# Fitting a minibinder to the sheet edge of a bacterial monooxygenase

How can a small protein satisfy exposed backbone groups, cover greasy side chains and accommodate charges of both signs at once? This site on a bacterial monooxygenase poses that problem for a 93-residue minibinder.

Target sequence: MTEEKLPERYVGPVMRVGDLADAVLDAIRIDNNEREIDVDEHASYIRIKVLGLCVIHLDTVSKMVGRKITRGDIEMMMPSFEGFITTTTDSIVFRDKY

Starting binder: GVYIYVEEIENEVFREGARKVLELLEDFISRGADVYLKFRRNELGYVSLIVVVDGMSMAFNLRAAFLDDEELREVLREQIEDLRVFLRRVRRR

Every structure and outcome here is computed, and none is confirmed by experiment.

At the start, the binder's third strand runs along target P79 to G83, and its second helix lies across target Y45 and R47. Target residues are always labelled as such; all others are the binder's. Each trial edits the best design so far and is compared with it.

## The pairing strand and the second helix

With S57R+A59Q+N61S+D69E, would you expect a stronger or weaker binder? Far weaker, by prediction. S57, A59 and N61 originally pair backbone to backbone with target G83, F81 and P79. The binder shifts, all those bonds disappear, and E69 lacks the hydrogen bond that D69 makes to target Y45.

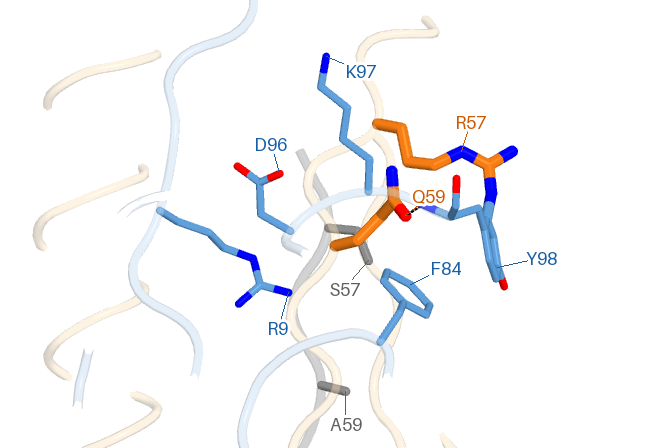
A59Q and S57R near target R9, F84 and Y98, with the old binder laid onto the new pose (old side chains gray, new ones orange, target residues blue). The close-ups each come from a single predicted structure, whose polar contacts are dashed; the description keeps to bonds found in a majority of the models.

Weaker or stronger: the binder with V75I+E78D? Weaker, in the model. The larger I75 trades target H42 and R47 for target Y45 and P79. The shorter D78 keeps a hydrogen bond to target H42 but loses the salt bridge to target R47, and the pose moves.

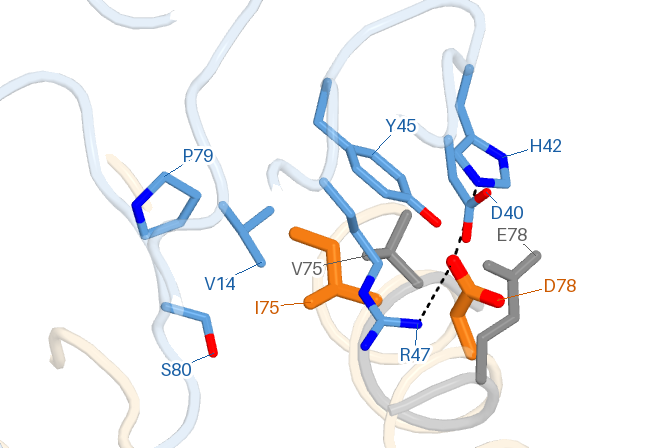
V75I and E78D among target V14, H42, Y45, R47 and P79.

Would F60S+V90A bind better or worse than the best design so far? Worse, as computed. Position 60 only grazes the target either way, while A90 loses the contact of V90 with target P7. Both edits remove hydrophobic bulk, which may explain the cost.

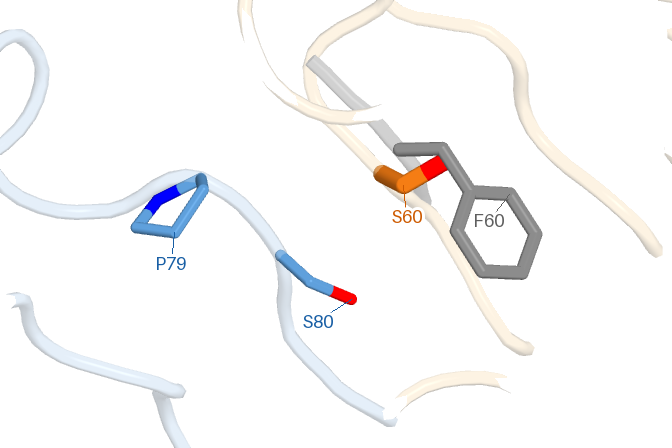
F60S beside target P79 and S80.

What happens to binding with S57T+A59P+V75Q+R89K? It is predicted to fall sharply. Proline has no backbone NH to donate, a plausible reason why position 59 leaves target F81 and pairs with target G83 in a shifted pose. T57 merely brushes target R9, and Q75 hydrogen-bonds to target H42.

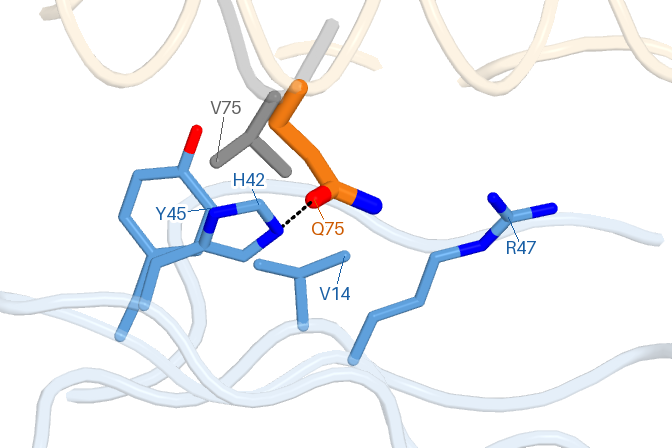
V75Q with target V14, H42, Y45 and R47.

In which direction does M58E+F60L+D69N+L72I push predicted binding? Steeply downward. E58 gains a salt bridge to target R9 but sits near the like charge of target E82. The binder moves, and positions 69 and 72 both let go of target Y45.

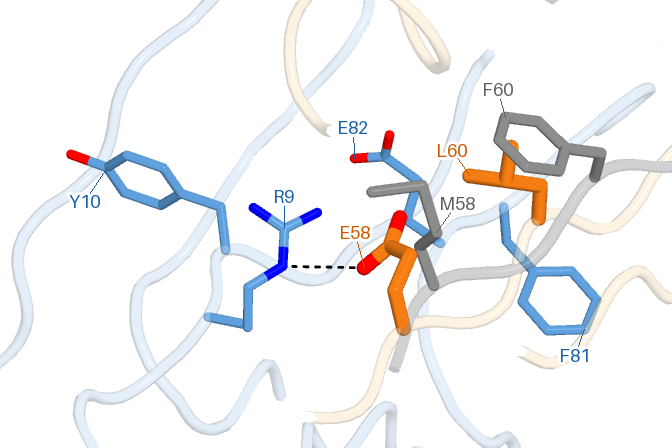
M58E and F60L near target R9, F81 and E82, with the old binder laid onto the new pose.

Does M56I+A59F+N61T+Q79L tighten or loosen the modelled complex? It loosens it greatly. No reliable placement emerges, so the new contacts are unknown. Leucine cannot reproduce the side-chain hydrogen bonds from Q79 to target S80 and E82, though the strand edits could matter as much.

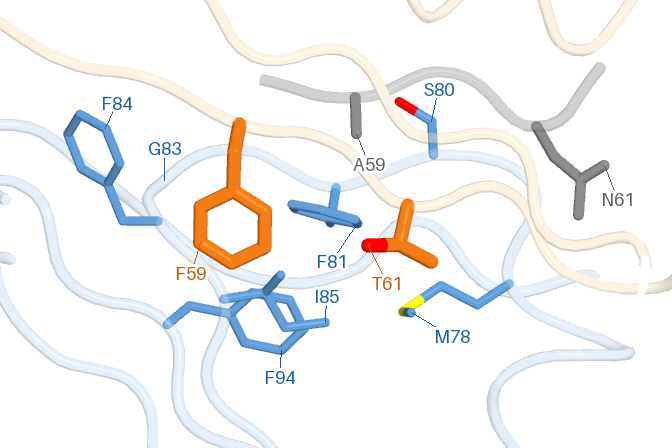
A59F and N61T near target M78, S80 and F81, with the variant laid onto the earlier design's pose.

Would S57Y+E71W+L72F+Q79H make a stronger or weaker binder? A much weaker one is predicted. H79 still hydrogen-bonds to target E82, but Y57 loses target G83, W71 loses target S44 and F72 loses target Y45. The shifted pose suggests that these rings do not all fit.

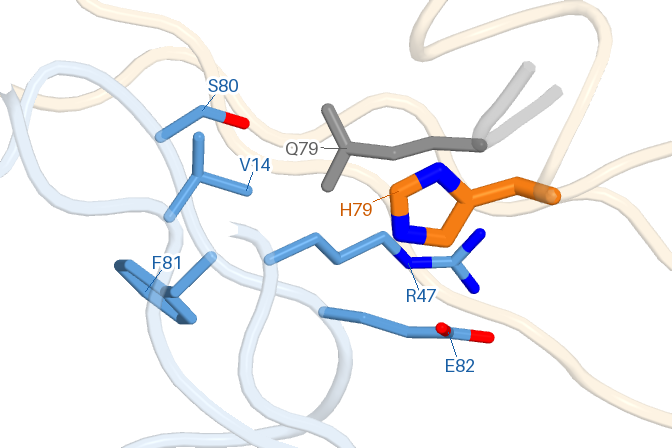
Q79H with target R47, S80 and E82.

## The loops and the face of the sheet

Weaker or stronger: the binder with L44F+M56V+A59R+F66D? Weaker, by prediction. Positions 44, 56 and 59 keep their partners, so strand pairing survives even an arginine at 59. D66 exchanges aromatic packing on target Y45 and P79 for a salt bridge to target R16, possibly a poor trade.

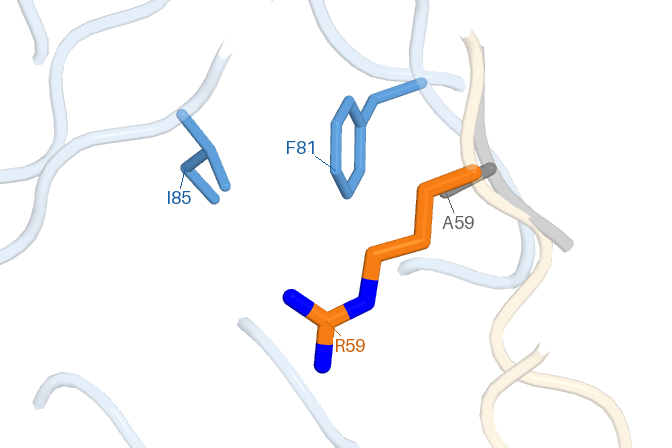
A59R beside target F81 and I85.

Would E43L+D69M+L72W+Q79D bind better or worse than the best design so far? Far worse, in the model. L43 cannot keep the salt bridge to target R71, and M69 and W72 come away from target Y45. D79 pairs with target R47 but brings negative charge close to target E82.

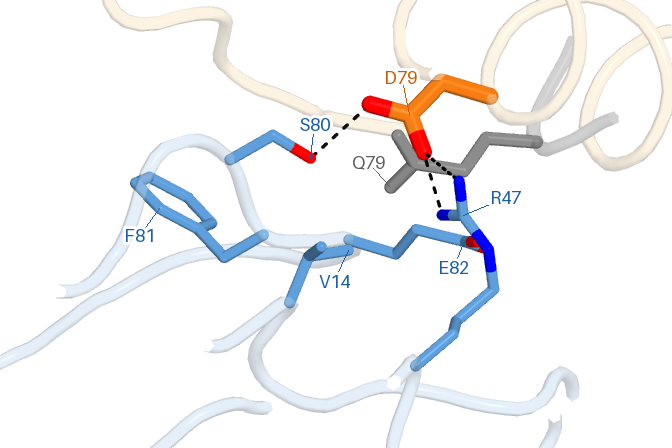
Q79D with target R47, S80 and E82.

What happens to binding with Y46F+S48F+F60Y+F86Y? It is predicted to rise, and these edits are carried forward. Where S48 makes no lasting contact, F48 reaches target E75, M78 and F81, plausibly burying greasy surface. F46 adds target G72 and E75 to its contact with target M76. Y86 hydrogen-bonds to the backbone of target P7, while Y60 only skims the surface. No single edit can be credited.

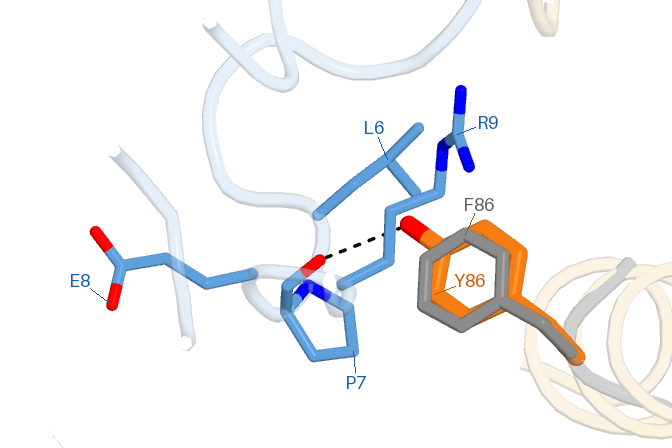
F86Y beside target P7, E8 and R9.

In which direction does E43R+D69R push computed binding? Downward. Reversing these charges removes the salt bridge to target R71 and the hydrogen bond to target Y45, and neither arginine finds a steady partner.

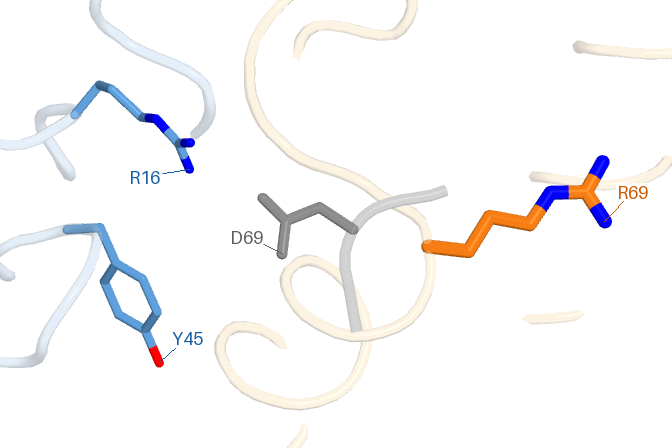
D69R near target R16 and Y45.

Does A65P+E78D tighten or loosen the modelled complex? It tightens it, and both edits are kept. Unlike A65, P65 makes a backbone hydrogen bond to target R16, and neighbouring F66 settles on target V14 and Y45, perhaps because proline stiffens the loop. D78 gives up a hydrogen bond to target H42 but escapes the like charge of target D40. E78D fares worse alongside V75I, so it is no sure gain by itself.

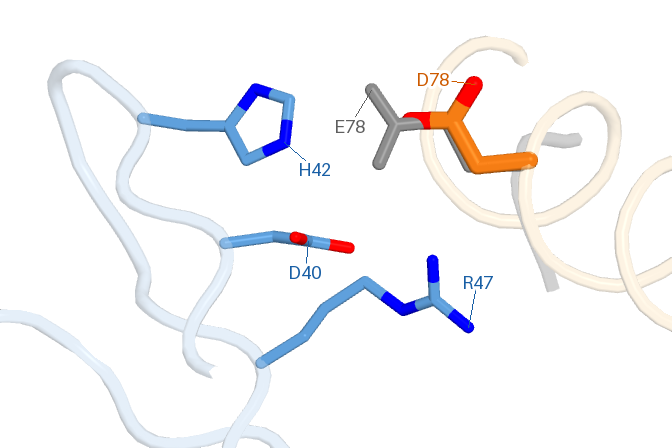
E78D with target D40, H42 and R47.

## The rim of the interface

With R40Q+F46Y+M56L+L67F, would you expect a stronger or weaker binder? Far weaker, as computed. Y46 keeps the partners of F46, and positions 40 and 56 change little. F67 moves from target R16 to target P79, and P65 loses its bond to target R16, so a rearranged loop may be responsible.

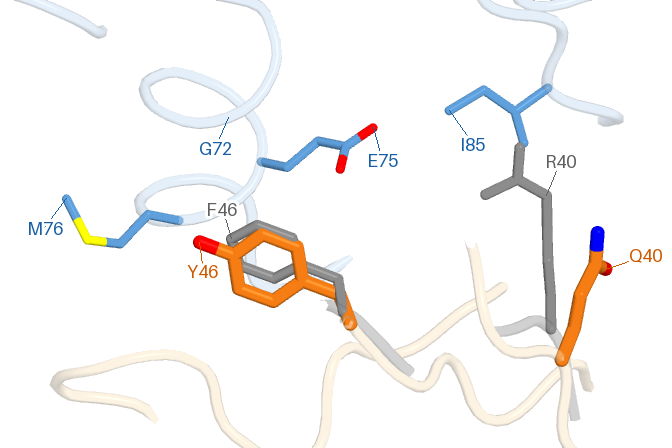
F46Y and R40Q near target G72, E75, M76 and I85.

Weaker or stronger: the binder with V75I+R93Q? Weaker, in the model. Position 93 stays off the target. I75 again leaves target R47 and reaches target V14 and P79, while F66 loses target V14 and Y45, as though the extra methyl group displaces it.

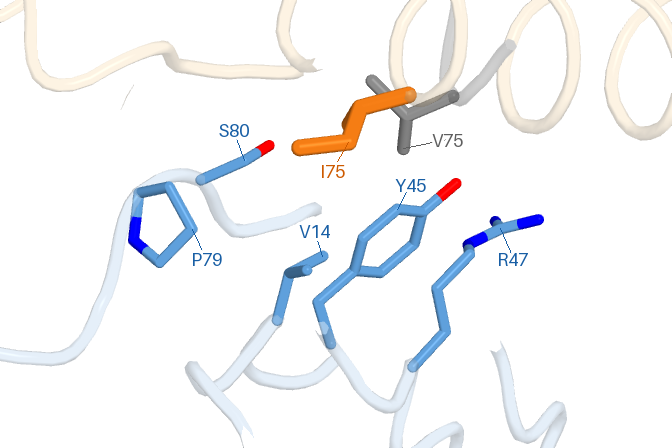
V75I among target V14, Y45, R47 and P79.

Would S30P+L44E bind better or worse than the best design so far? Far worse, by prediction. Position 44 slips from target R71 to target G72, and P65 and F66 lose contacts. Position 30 touches the target in neither form, and the local contacts do not explain so large a drop.

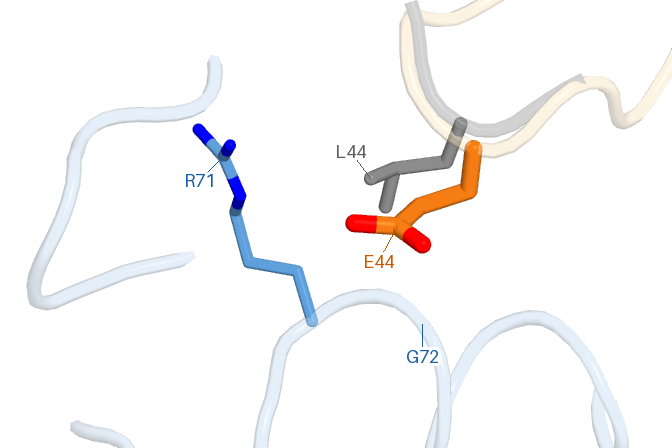
L44E beside target R71 and G72.

What happens to binding with N42I+E71F? It is expected to drop sharply. Hydrogen bonds from N42 to target E75 and from E71 to target S44 give way to packing, with F71 on target Y45 and P79. Placing the greasy I42 against an acid may add to the cost.

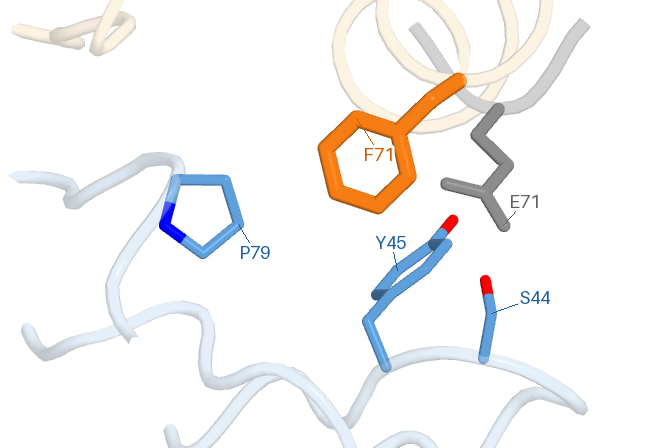
E71F with target S44, Y45 and P79.

In which direction does F46L+G55P+L83F+V90A push predicted binding? Far downward. F83 rests on target R9 and A90 still reaches target P7, but L46 loses target E75 and M76. The binder shifts and F48 leaves target M78 and F81, so much of the sheet's aromatic packing is undone.

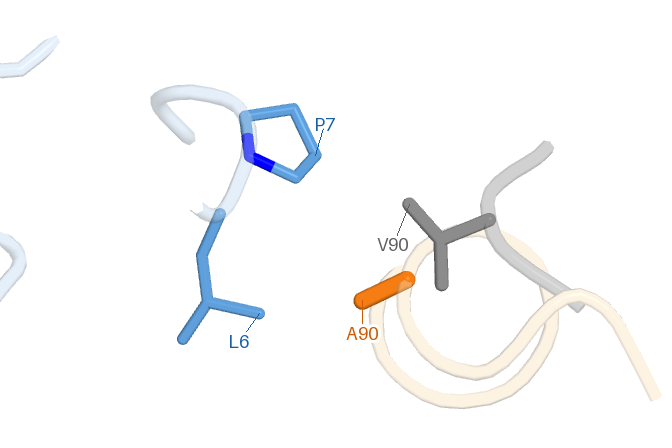
V90A near target L6 and P7.

Does N42D+A59V+P65A+Y86F tighten or loosen the modelled complex? It loosens it greatly. V59 preserves strand pairing, but A65 loses the hydrogen bond to target R16, and F86, lacking a hydroxyl, loses the one to target P7. D42 turns a hydrogen bond with target E75 into a meeting of like charges.

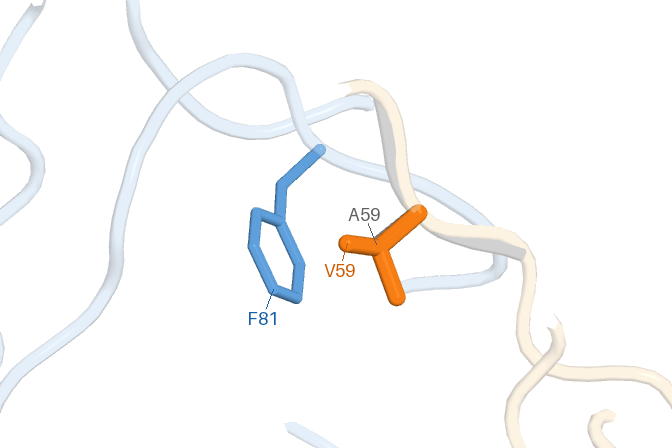
A59V beside target F81.

Would N42D+L44E+L67F+E71L make a stronger or weaker binder? Neither; predicted binding is comparable, and the edits are not kept. D42 again faces target E75, but E44 now forms a salt bridge with target R71. F67 covers target P79, and L71 trades its bond to target S44 for packing on target Y45 and P79. Gains and losses may cancel.

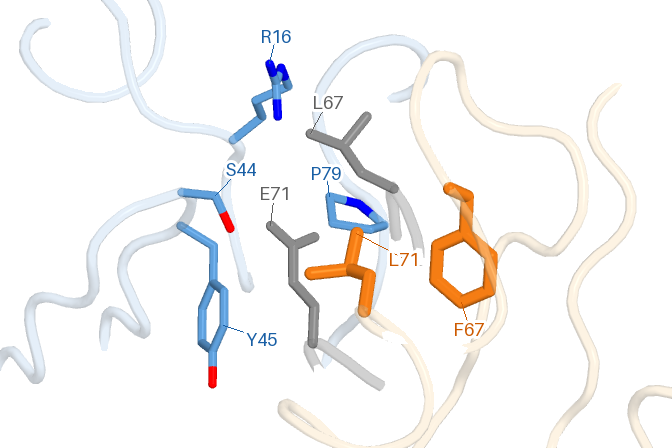
E71L and L67F among target R16, S44, Y45 and P79.

## The whole interface

The best design overall carries Y46F+S48F+F60Y+A65P+E78D+F86Y and is predicted to bind far better than the start, with a confidently modelled interface.

Its sequence: GVYIYVEEIENEVFREGARKVLELLEDFISRGADVYLKFRRNELGFVFLIVVVDGMSMAYNLRAPFLDDEELREVLRDQIEDLRVYLRRVRRR

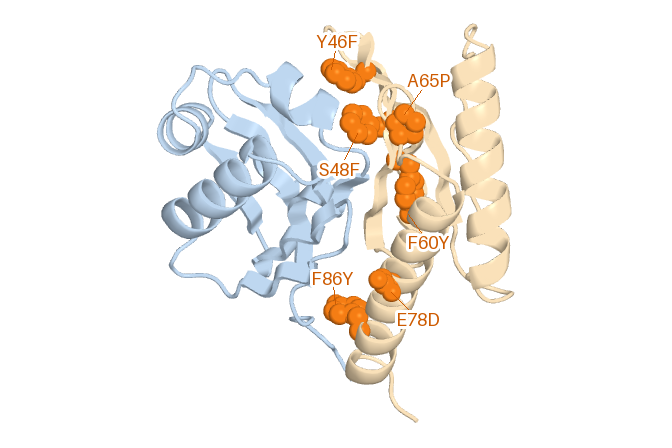
The whole final complex, with the target pale blue, the binder pale orange and side chains that differ from the start as orange spheres.

The predictions favor a binder that extends the target's sheet, with S57, A59 and N61 paired to target G83, F81 and P79. Beside that strand they favor phenylalanine at 46, against target E75 and M76, and at 48, against target M78 and F81. In the loop, P65 offers its backbone to target R16 while aromatic F66 covers target V14, Y45 and P79.

Along the helix, the favored side chains are a compact valine at 75, a neutral amide at 79 for target S80 and E82, an acid at 82 for target R47 and K49, and a tyrosine at 86 for the backbone of target P7. At the rim, N42 hydrogen-bonds to target E75 and E43 complements target R71.

The predictions disfavor proline in the pairing strand, bulk at 57, isoleucine at 75, replacing L72, and losing the acids at 43 and 69 or the rings at 46 and 66. Each of these edits comes with others, so its individual cost remains an inference.